Interviewer: Which surface of the target does the binder cover?

Designer: A mostly helical face of a bacterial HTH luxR-type domain-containing protein, where aromatic and aliphatic side chains lie among charged ones. The binder is an antibody Fv. Every structure and binding outcome here is computed, not measured.

Interviewer: The target sequence is: MQRPKLADAYARLTRRERQVLAWVAEGKTNAEIGHILETSTRTIAKHLEHIFEKLGVESRTAAARVVFEMRPKRDGRSRNPRKGSTRKRRP

The starting Fv is: VH: QVQLVQSGAEVKKPGSSVKVSCKSSGGDILMTVISWVRQAPGQGLDWMGGIIAVDDQTAYAQKFQGRVTISADIFSNTAYMELNSLTSEDTAVYFCARRPLGLKYDGMDVWGQGTTVTVSS VL: QSALTQPPAVSGTPGQRVTISCSGSDSIIGGNYINWYQQFPGTAPKLLIYSNNQRPSVVPDRFSGSKSGTSASLAISGLQSEDEAEYYCAASDRNSPYAVFGGGTQLTVL

In silico complex, binder last:
């Protein structure tokens, strides 16, 4: 996904959806994110449904990869890095 | 190694504005708070404001409210501070600093090198 | 006027233990986490203590912090000449960008 298209997709997320997505990319479970954001696990799950729809992804791993692809390129890395993190996660 | 690299020194006239950049390398700013802290010659540290980069939430010290704007561009990994209506009292070194966002993080663990802004007629 | 009050200066001799106090209102100190910074002339501050009493791994264990009520303290044991610097307490809120610095304390090693 090219950087301008990522920026447009990210801009369509609400502030809460951006927070949820970022914590997902850090490998947090829905329960952990709910604790961090002072809301229920069910509420986090509903945010993720909206995030998936807005980003055009079908899985938690694909959503996390979107965050990785937003990062600036490091020297010597391809424009399509594989470090979209297979972080350990707990729903 | 995370580093914050700031834009170069500036000389400004009273009544003008300055915009200082703060680019992160070795780590992204997404899950961080970027703060701006200034230090006038011979004076202490003076927190101006900060931004949570992931959601653009800002806070400003009361003495700068209305004159300062802090922003972040997560795609260029750069934060900005713009200070308007400059006076000679704004002559200082301007630092950016980051702290990781999270339940156990509350300290500014990486600082920029500072940007000297001199306001003179 | 800073919302956090520090003594403007403290001194000690090599090998001694010195403390630097930081006091403020209940809302600022009691409700927030306290961090401490060291600054040498002409350089950026360096984080010494966060979360009241936690130390980054690169900071020697002779630096310690504490908080009680509306007061916080930085202690430096085994004082060394290289510890001569300006020291700042700060209060920060983990859930917002908010922070505030104390006025600073110049430590002189005699």
């Amino acid at each position: 996904m090219q950087r301008p298209k990522l920026a447009d997709a990210y801009a369509r997320l609400t502030r809460r959806e951006r927070q949820v997505l970022a914590w997902v990319a850090e490998g947090k479970t829905n329960a952990e994110i709910g604790h961090i954001l002072e809301t229920s696990t069910r509420t986090i799950a509903k945010h993720l449904e909206h995030i998936f729809e807005k980003l055009g992804v079908e899985s938690r791993t694909a959503a996390a990869r979107v965050v990785f692809e937003m990062r600036p390129k490091r020297d010597g890395r391809s424009r399509n890095p594989r470090k979209g993190s297979t972080r350990k996660r707990r729903p | 190694q995370v580093q914050l690299v700031q834009s170069g020194a500036e000389v400004k006239k009273p009544g003008s504005s300055v915009k200082v950049s703060c680019k992160s390398s070795g780590g992204d700013i997404l899950m961080t708070v970027i703060s701006w802290v200034r230090q006038a010659p011979g004076q202490g540290l003076d927190w101006m404001g900060g931004i949570i980069a992931v959601d653009d939430q800002t806070a400003y010290a009361q003495k700068f409210q209305g004159r300062v704007t802090i922003s972040a561009d997560i795609f260029s990994n750069t934060a900005y501070m713009e200070l308007n209506s400059l006076t000679s009292e704004d002559t200082a070194v301007y630092f950016c600093a980051r702290r990781p966002l999270g339940l156990k993080y509350d300290g500014m663990d990486v600082w920029g090198q500072g940007t000297t802004v001199t306001v003179s007629s | 006027q800073s919302a956090l009050t520090q003594p403007p200066a403290v001194s000690g001799t090599p090998g001694q233990r010195v403390t630097i106090s930081c006091s403020g209102s209940d809302s600022i100190i009691g409700g927030n986490y306290i961090n401490w910074y060291q600054q040498f002339p002409g350089t950026a501050p360096k984080l010494l203590i966060y979360s009241n009493n936690q130390r980054p791994s690169v900071v020697p264990d002779r630096f310690s912090g504490s908080k009680s009520g509306t007061s916080a303290s930085l202690a430096i044991s085994g004082l060394q000449s290289e510890d001569e610097a300006e020291y700042y307490c700060a209060a920060s809120d983990r859930n917002s960008p908010y922070a505030v610095f104390g006025g600073g304390t110049q430590l002189t090693v005699l």

How do they meet?

Designer: Through the heavy chain. HC and LC mark heavy and light chain residues, numbered sequentially along each chain, and unprefixed residues are the target's. CDR-H1 meets A22, W23, E26 and R71, CDR-H2 meets Y10, R15, R18 and Q19, and CDR-H3 meets W23 and I36. The framework also makes contact.

Interviewer: HC M31, in CDR-H1, rests against A22, W23 and E26. Does HC M31L improve complementarity?

Designer: Yes, predicted binding improves, and this becomes the best design so far. Leucine keeps the same partners, while HC L30 gains contact with A22 and HC V54 with Q19. The less flexible side chain may help its neighbours settle.

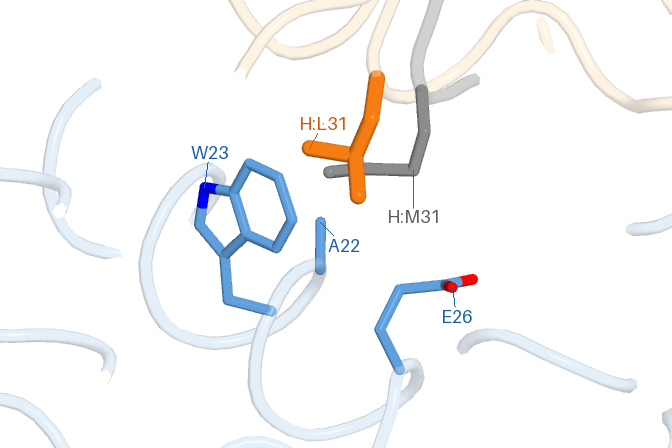
HC M31L beside A22, W23 and E26, with the old side chain gray, the new one orange and target residues blue. These views use one predicted model apiece and draw its polar contacts as dashes; a bond that most other predictions lack is treated as absent in the text.

Interviewer: HC G102, in CDR-H3, only grazes W23. Is HC G102I a stronger binder, a weaker one, or no change?

Designer: A much weaker binder, by prediction. No reliable binding arrangement emerges, so there are no new contacts to read. There may be too little room for isoleucine beside W23.

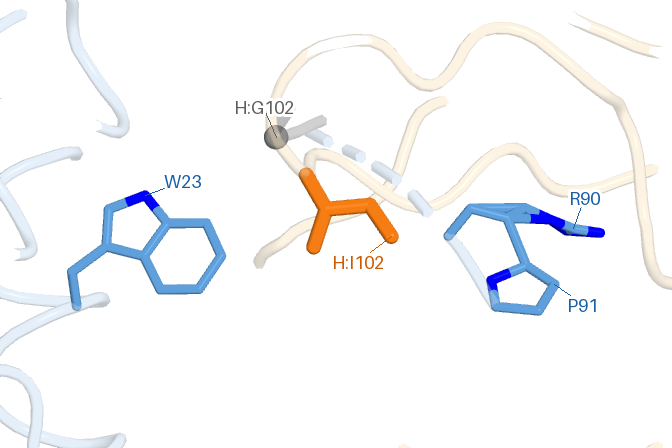
HC G102I, shown with W23, R90 and P91.

Interviewer: At that same glycine near W23, would ordering HC G102V give me a better binder?

Designer: No, a far worse one is expected, again without a dependable placement. Both branched side chains fail, suggesting that the loop needs glycine's small size or backbone freedom. Glycine stays.

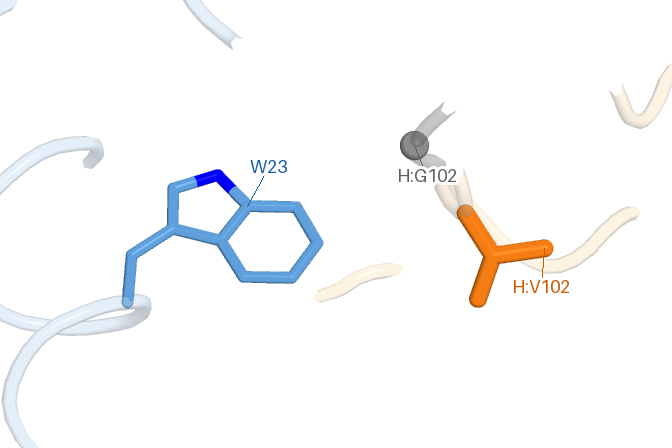
HC G102V, shown with W23.

Interviewer: HC D28, in CDR-H1, lies against R71 and forms a salt bridge with it. Does HC D28W send binding up, down or flat?

Designer: Sharply up in the prediction, so it joins HC M31L in the best design so far. Tryptophan gives up the salt bridge but spreads across V67, M70, R71 and P72. Covering that largely nonpolar patch is probably worth more than an exposed charge pair.

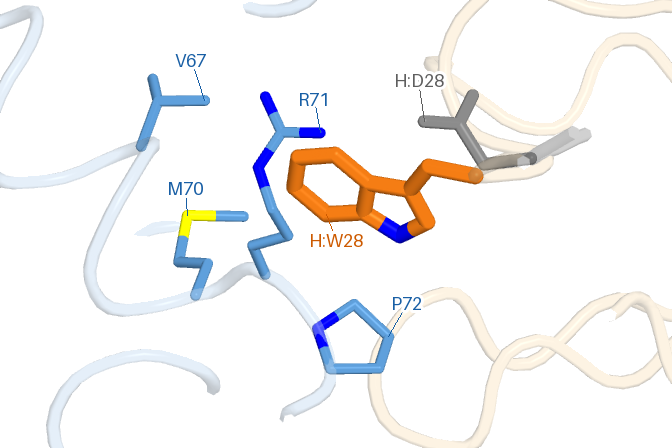
HC D28W, shown with V67, M70, R71 and P72.

Interviewer: HC D55, in CDR-H2, touches R15 and hydrogen-bonds to Q19, while HC L103, in CDR-H3, leans on H35 and I36. Does combining HC D55R with HC L103Y favour binding or disfavour it?

Designer: It strongly disfavours predicted binding, and neither is kept. The complex has no trustworthy geometry. Arginine could be repelled by R15 and R18, but this variant cannot separate the two mutations.

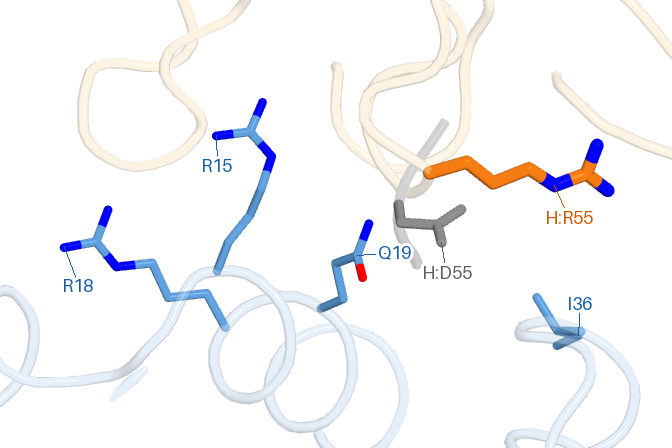
HC D55R, shown with R15, R18, Q19 and I36.

Interviewer: HC L30, in CDR-H1, contacts A22. Does HC L30V improve the fit?

Designer: No, modelled binding worsens greatly. Valine loses A22 and merely brushes Y10, and the antibody shifts on the target. It seems too short to do leucine's job.

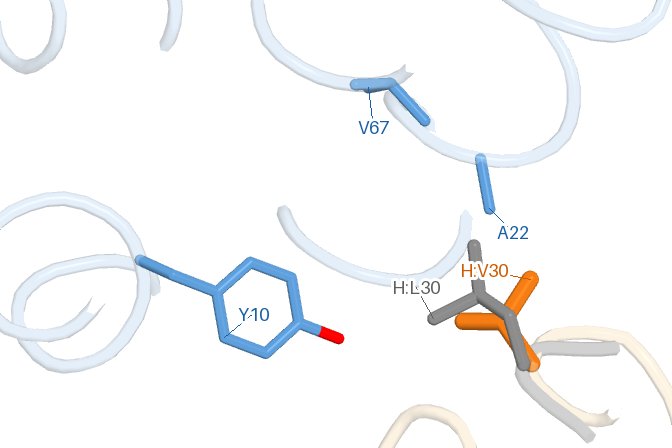
HC L30V, shown with Y10, A22 and V67.

Interviewer: HC V54, in CDR-H2, has a backbone hydrogen bond with Y10 and sits against R18 and Q19. Where does HC V54I fall: stronger, weaker or unchanged?

Designer: Much weaker, as computed. Isoleucine touches Y10, R18, Q19 and A22, but the backbone hydrogen bond disappears, as does a salt bridge from HC D56 to R18. The added bulk may crowd the site.

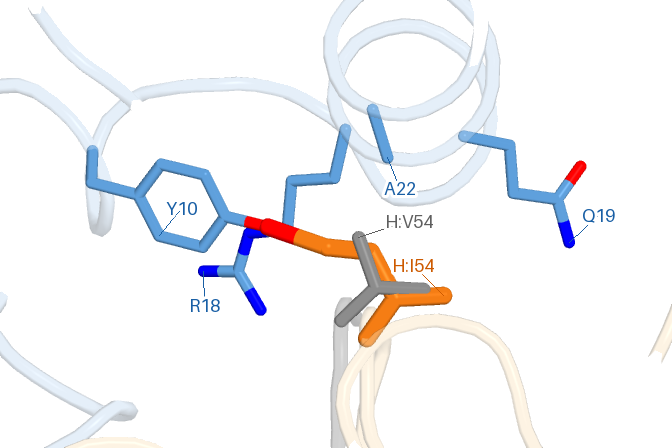
HC V54I, shown with Y10, R18, Q19 and A22.

Interviewer: Back to HC D55, with its R15 contact and hydrogen bond to Q19. Would HC D55Y alone give me a better binder?

Designer: No, a far worse one is predicted, with no credible docking. Both variants that replace this aspartate fare badly, which suggests that a small acidic group suits these arginine-rich surroundings.

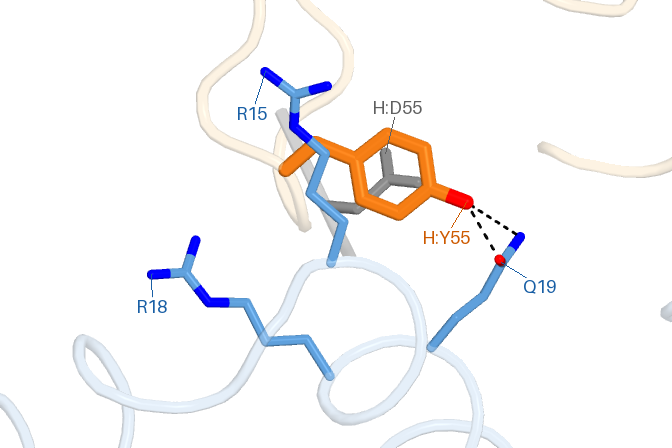
HC D55Y, shown with R15, R18 and Q19.

Interviewer: HC L31 lies against A22, W23 and E26. Up, down or flat for HC L31G?

Designer: Far down, by prediction, and the antibody's placement becomes uncertain. Methionine and leucine both cover this patch, whereas glycine presumably leaves it bare and loosens the loop.

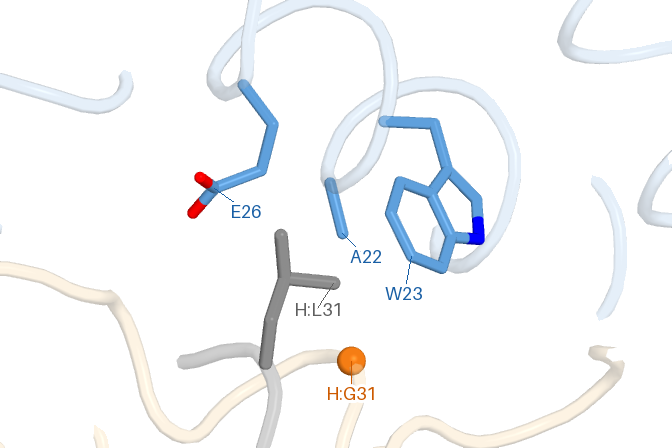
HC L31G, shown with A22, W23 and E26.

Interviewer: Neither HC I52, in CDR-H2, nor LC D93, in CDR-L3, touches the target consistently. Does HC I52R together with LC D93E favour binding or disfavour it?

Designer: The pair favours predicted binding, and both enter the best design so far. The arginine just skims Q19, and the glutamate has no lasting target contact. The contacts don't explain the gain, and neither mutation can be credited alone.

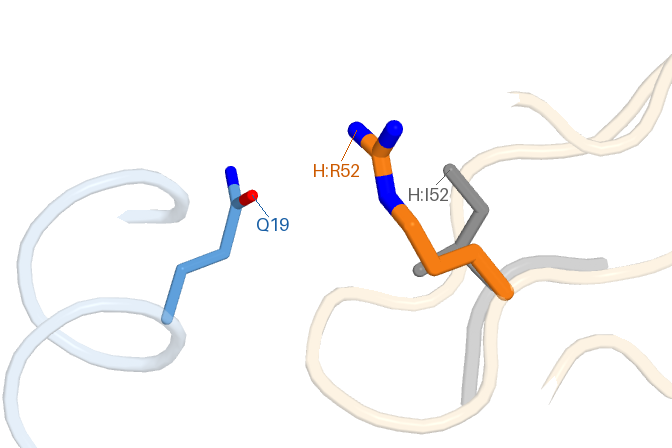
HC I52R, shown with Q19.

Interviewer: HC L101, in CDR-H3, rests on W23. Does HC L101S improve complementarity?

Designer: No, computed binding worsens. Serine hardly reaches W23. LC N95 gains a hydrogen bond to E38, but one from HC Q57 to R15 is lost. The ring of W23 probably prefers a larger, nonpolar partner, and leucine stays.

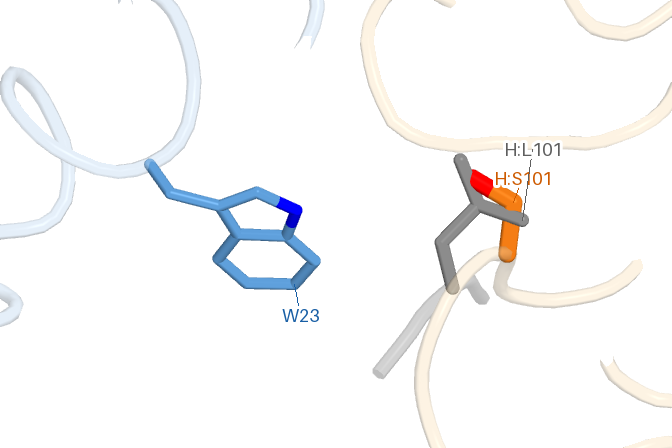
HC L101S, shown with W23.

Interviewer: HC L30 still contacts A22. Is HC L30P stronger, weaker or no different?

Designer: Much weaker in the prediction. Proline makes no stable target contact, HC W28 loses P72, and HC Q57 loses its hydrogen bond to R15, although LC R94 gains a salt bridge with E38. Like valine, proline seems to lack leucine's reach, and it may also distort the loop.

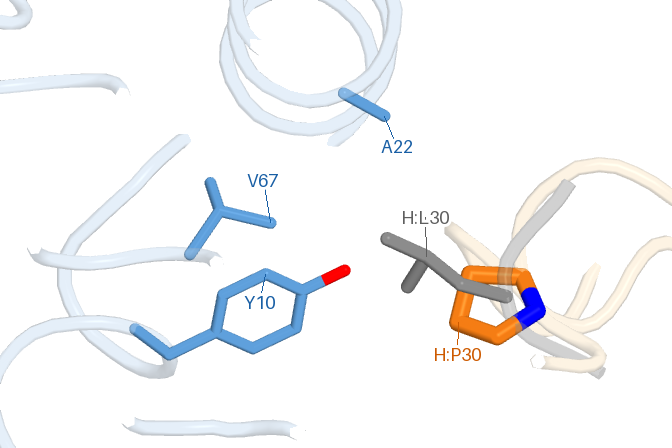
HC L30P, shown with Y10, A22 and V67.

Interviewer: With HC I52R and LC D93E now present, HC V54 still bonds to Y10 and touches R18 and Q19. Would ordering HC V54I on this background give me a better binder?

Designer: No, it is again predicted to be far worse. This time the backbone hydrogen bond survives, so its loss cannot explain both results. In each case isoleucine adds contact with A22, perhaps a sign of overfilling a space that fits valine.

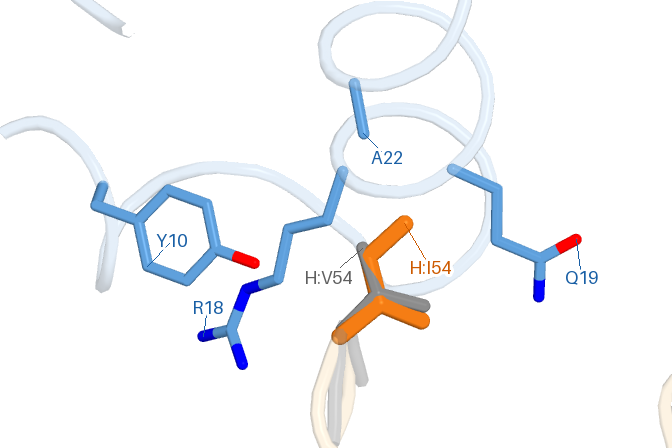
HC V54I, shown with Y10, R18, Q19 and A22.

Interviewer: HC D56, in CDR-H2, now has only glancing contact with R18. Up, down or flat for HC D56S?

Designer: About flat, as modelled, so it is not carried forward. Serine has no persistent target contact, while LC R94 gains a salt bridge with E38. Either the aspartate contributes little here, or the new bridge offsets its loss.

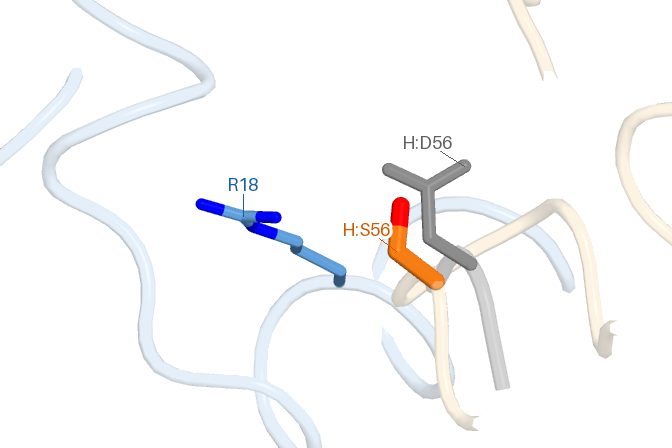
HC D56S, shown with R18.

Interviewer: HC W28 covers V67, M70, R71 and P72, and HC R52 brushes Q19. Does HC W28E with HC R52L favour binding or disfavour it?

Designer: It heavily disfavours predicted binding. Glutamate restores a salt bridge with R71 but leaves the rest of that patch, while leucine still grazes Q19. HC I74 gains contact with M70, and HC Q57 loses its hydrogen bond to R15. Losing tryptophan is a plausible cause, given the result for HC D28W alone, but HC R52L may contribute.

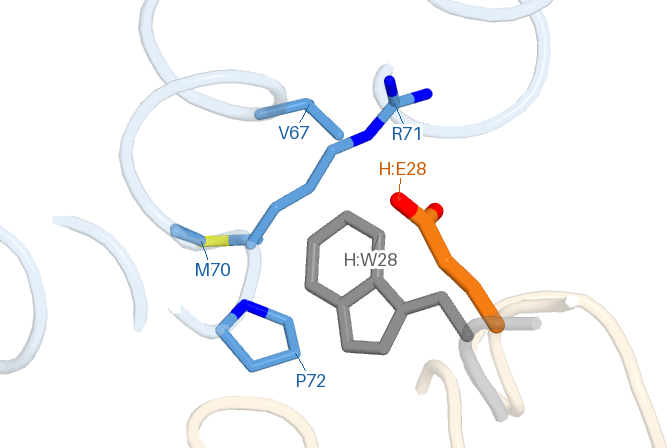
HC W28E, shown with V67, M70, R71 and P72.

Interviewer: Which design is best overall?

Designer: The one carrying HC D28W, HC M31L, HC I52R and LC D93E. It is predicted to bind far better than the start, and its interface is modelled with confidence.

Its sequence is: VH: QVQLVQSGAEVKKPGSSVKVSCKSSGGWILLTVISWVRQAPGQGLDWMGGIRAVDDQTAYAQKFQGRVTISADIFSNTAYMELNSLTSEDTAVYFCARRPLGLKYDGMDVWGQGTTVTVSS VL: QSALTQPPAVSGTPGQRVTISCSGSDSIIGGNYINWYQQFPGTAPKLLIYSNNQRPSVVPDRFSGSKSGTSASLAISGLQSEDEAEYYCAASERNSPYAVFGGGTQLTVL

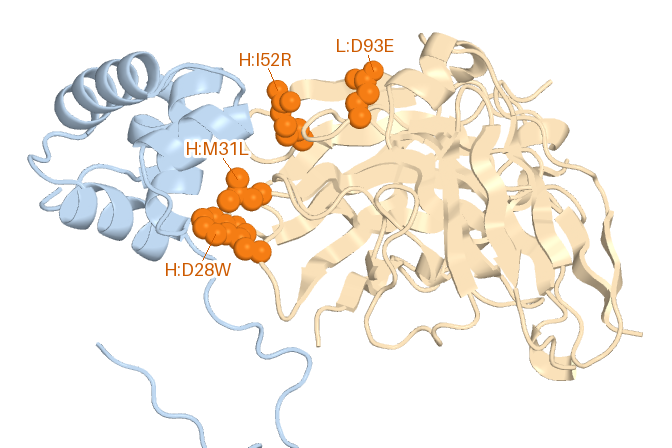
The whole final complex, with the target pale blue, the binder pale orange and side chains that differ from the start as orange spheres.

Interviewer: What does this target want from a binder?

Designer: The predictions favour nonpolar coverage from CDR-H1: a broad aromatic at HC 28 over V67, M70, R71 and P72, and leucines at HC 30 and HC 31 around A22 and W23. In CDR-H2 they favour a compact valine at HC 54 and an aspartate at HC 55 beside R15 and Q19. In CDR-H3 they favour leucine at HC 101 against W23, followed by glycine. HC R52 and LC E93 are supported only as a pair, and HC 56 tolerates serine.

The interface also includes HC Q57 at R15, HC L103 at H35 and I36, and the framework residues HC I74 at Y10, HC F75 at A7 and M70, and HC N77 at P72, though no variant isolates their contributions.

The predictions argue against shortening the leucines at HC 30, HC 31 or HC 101, adding bulk at HC 54, HC 55 or HC 102, and trading the aromatic at HC 28 for a salt bridge.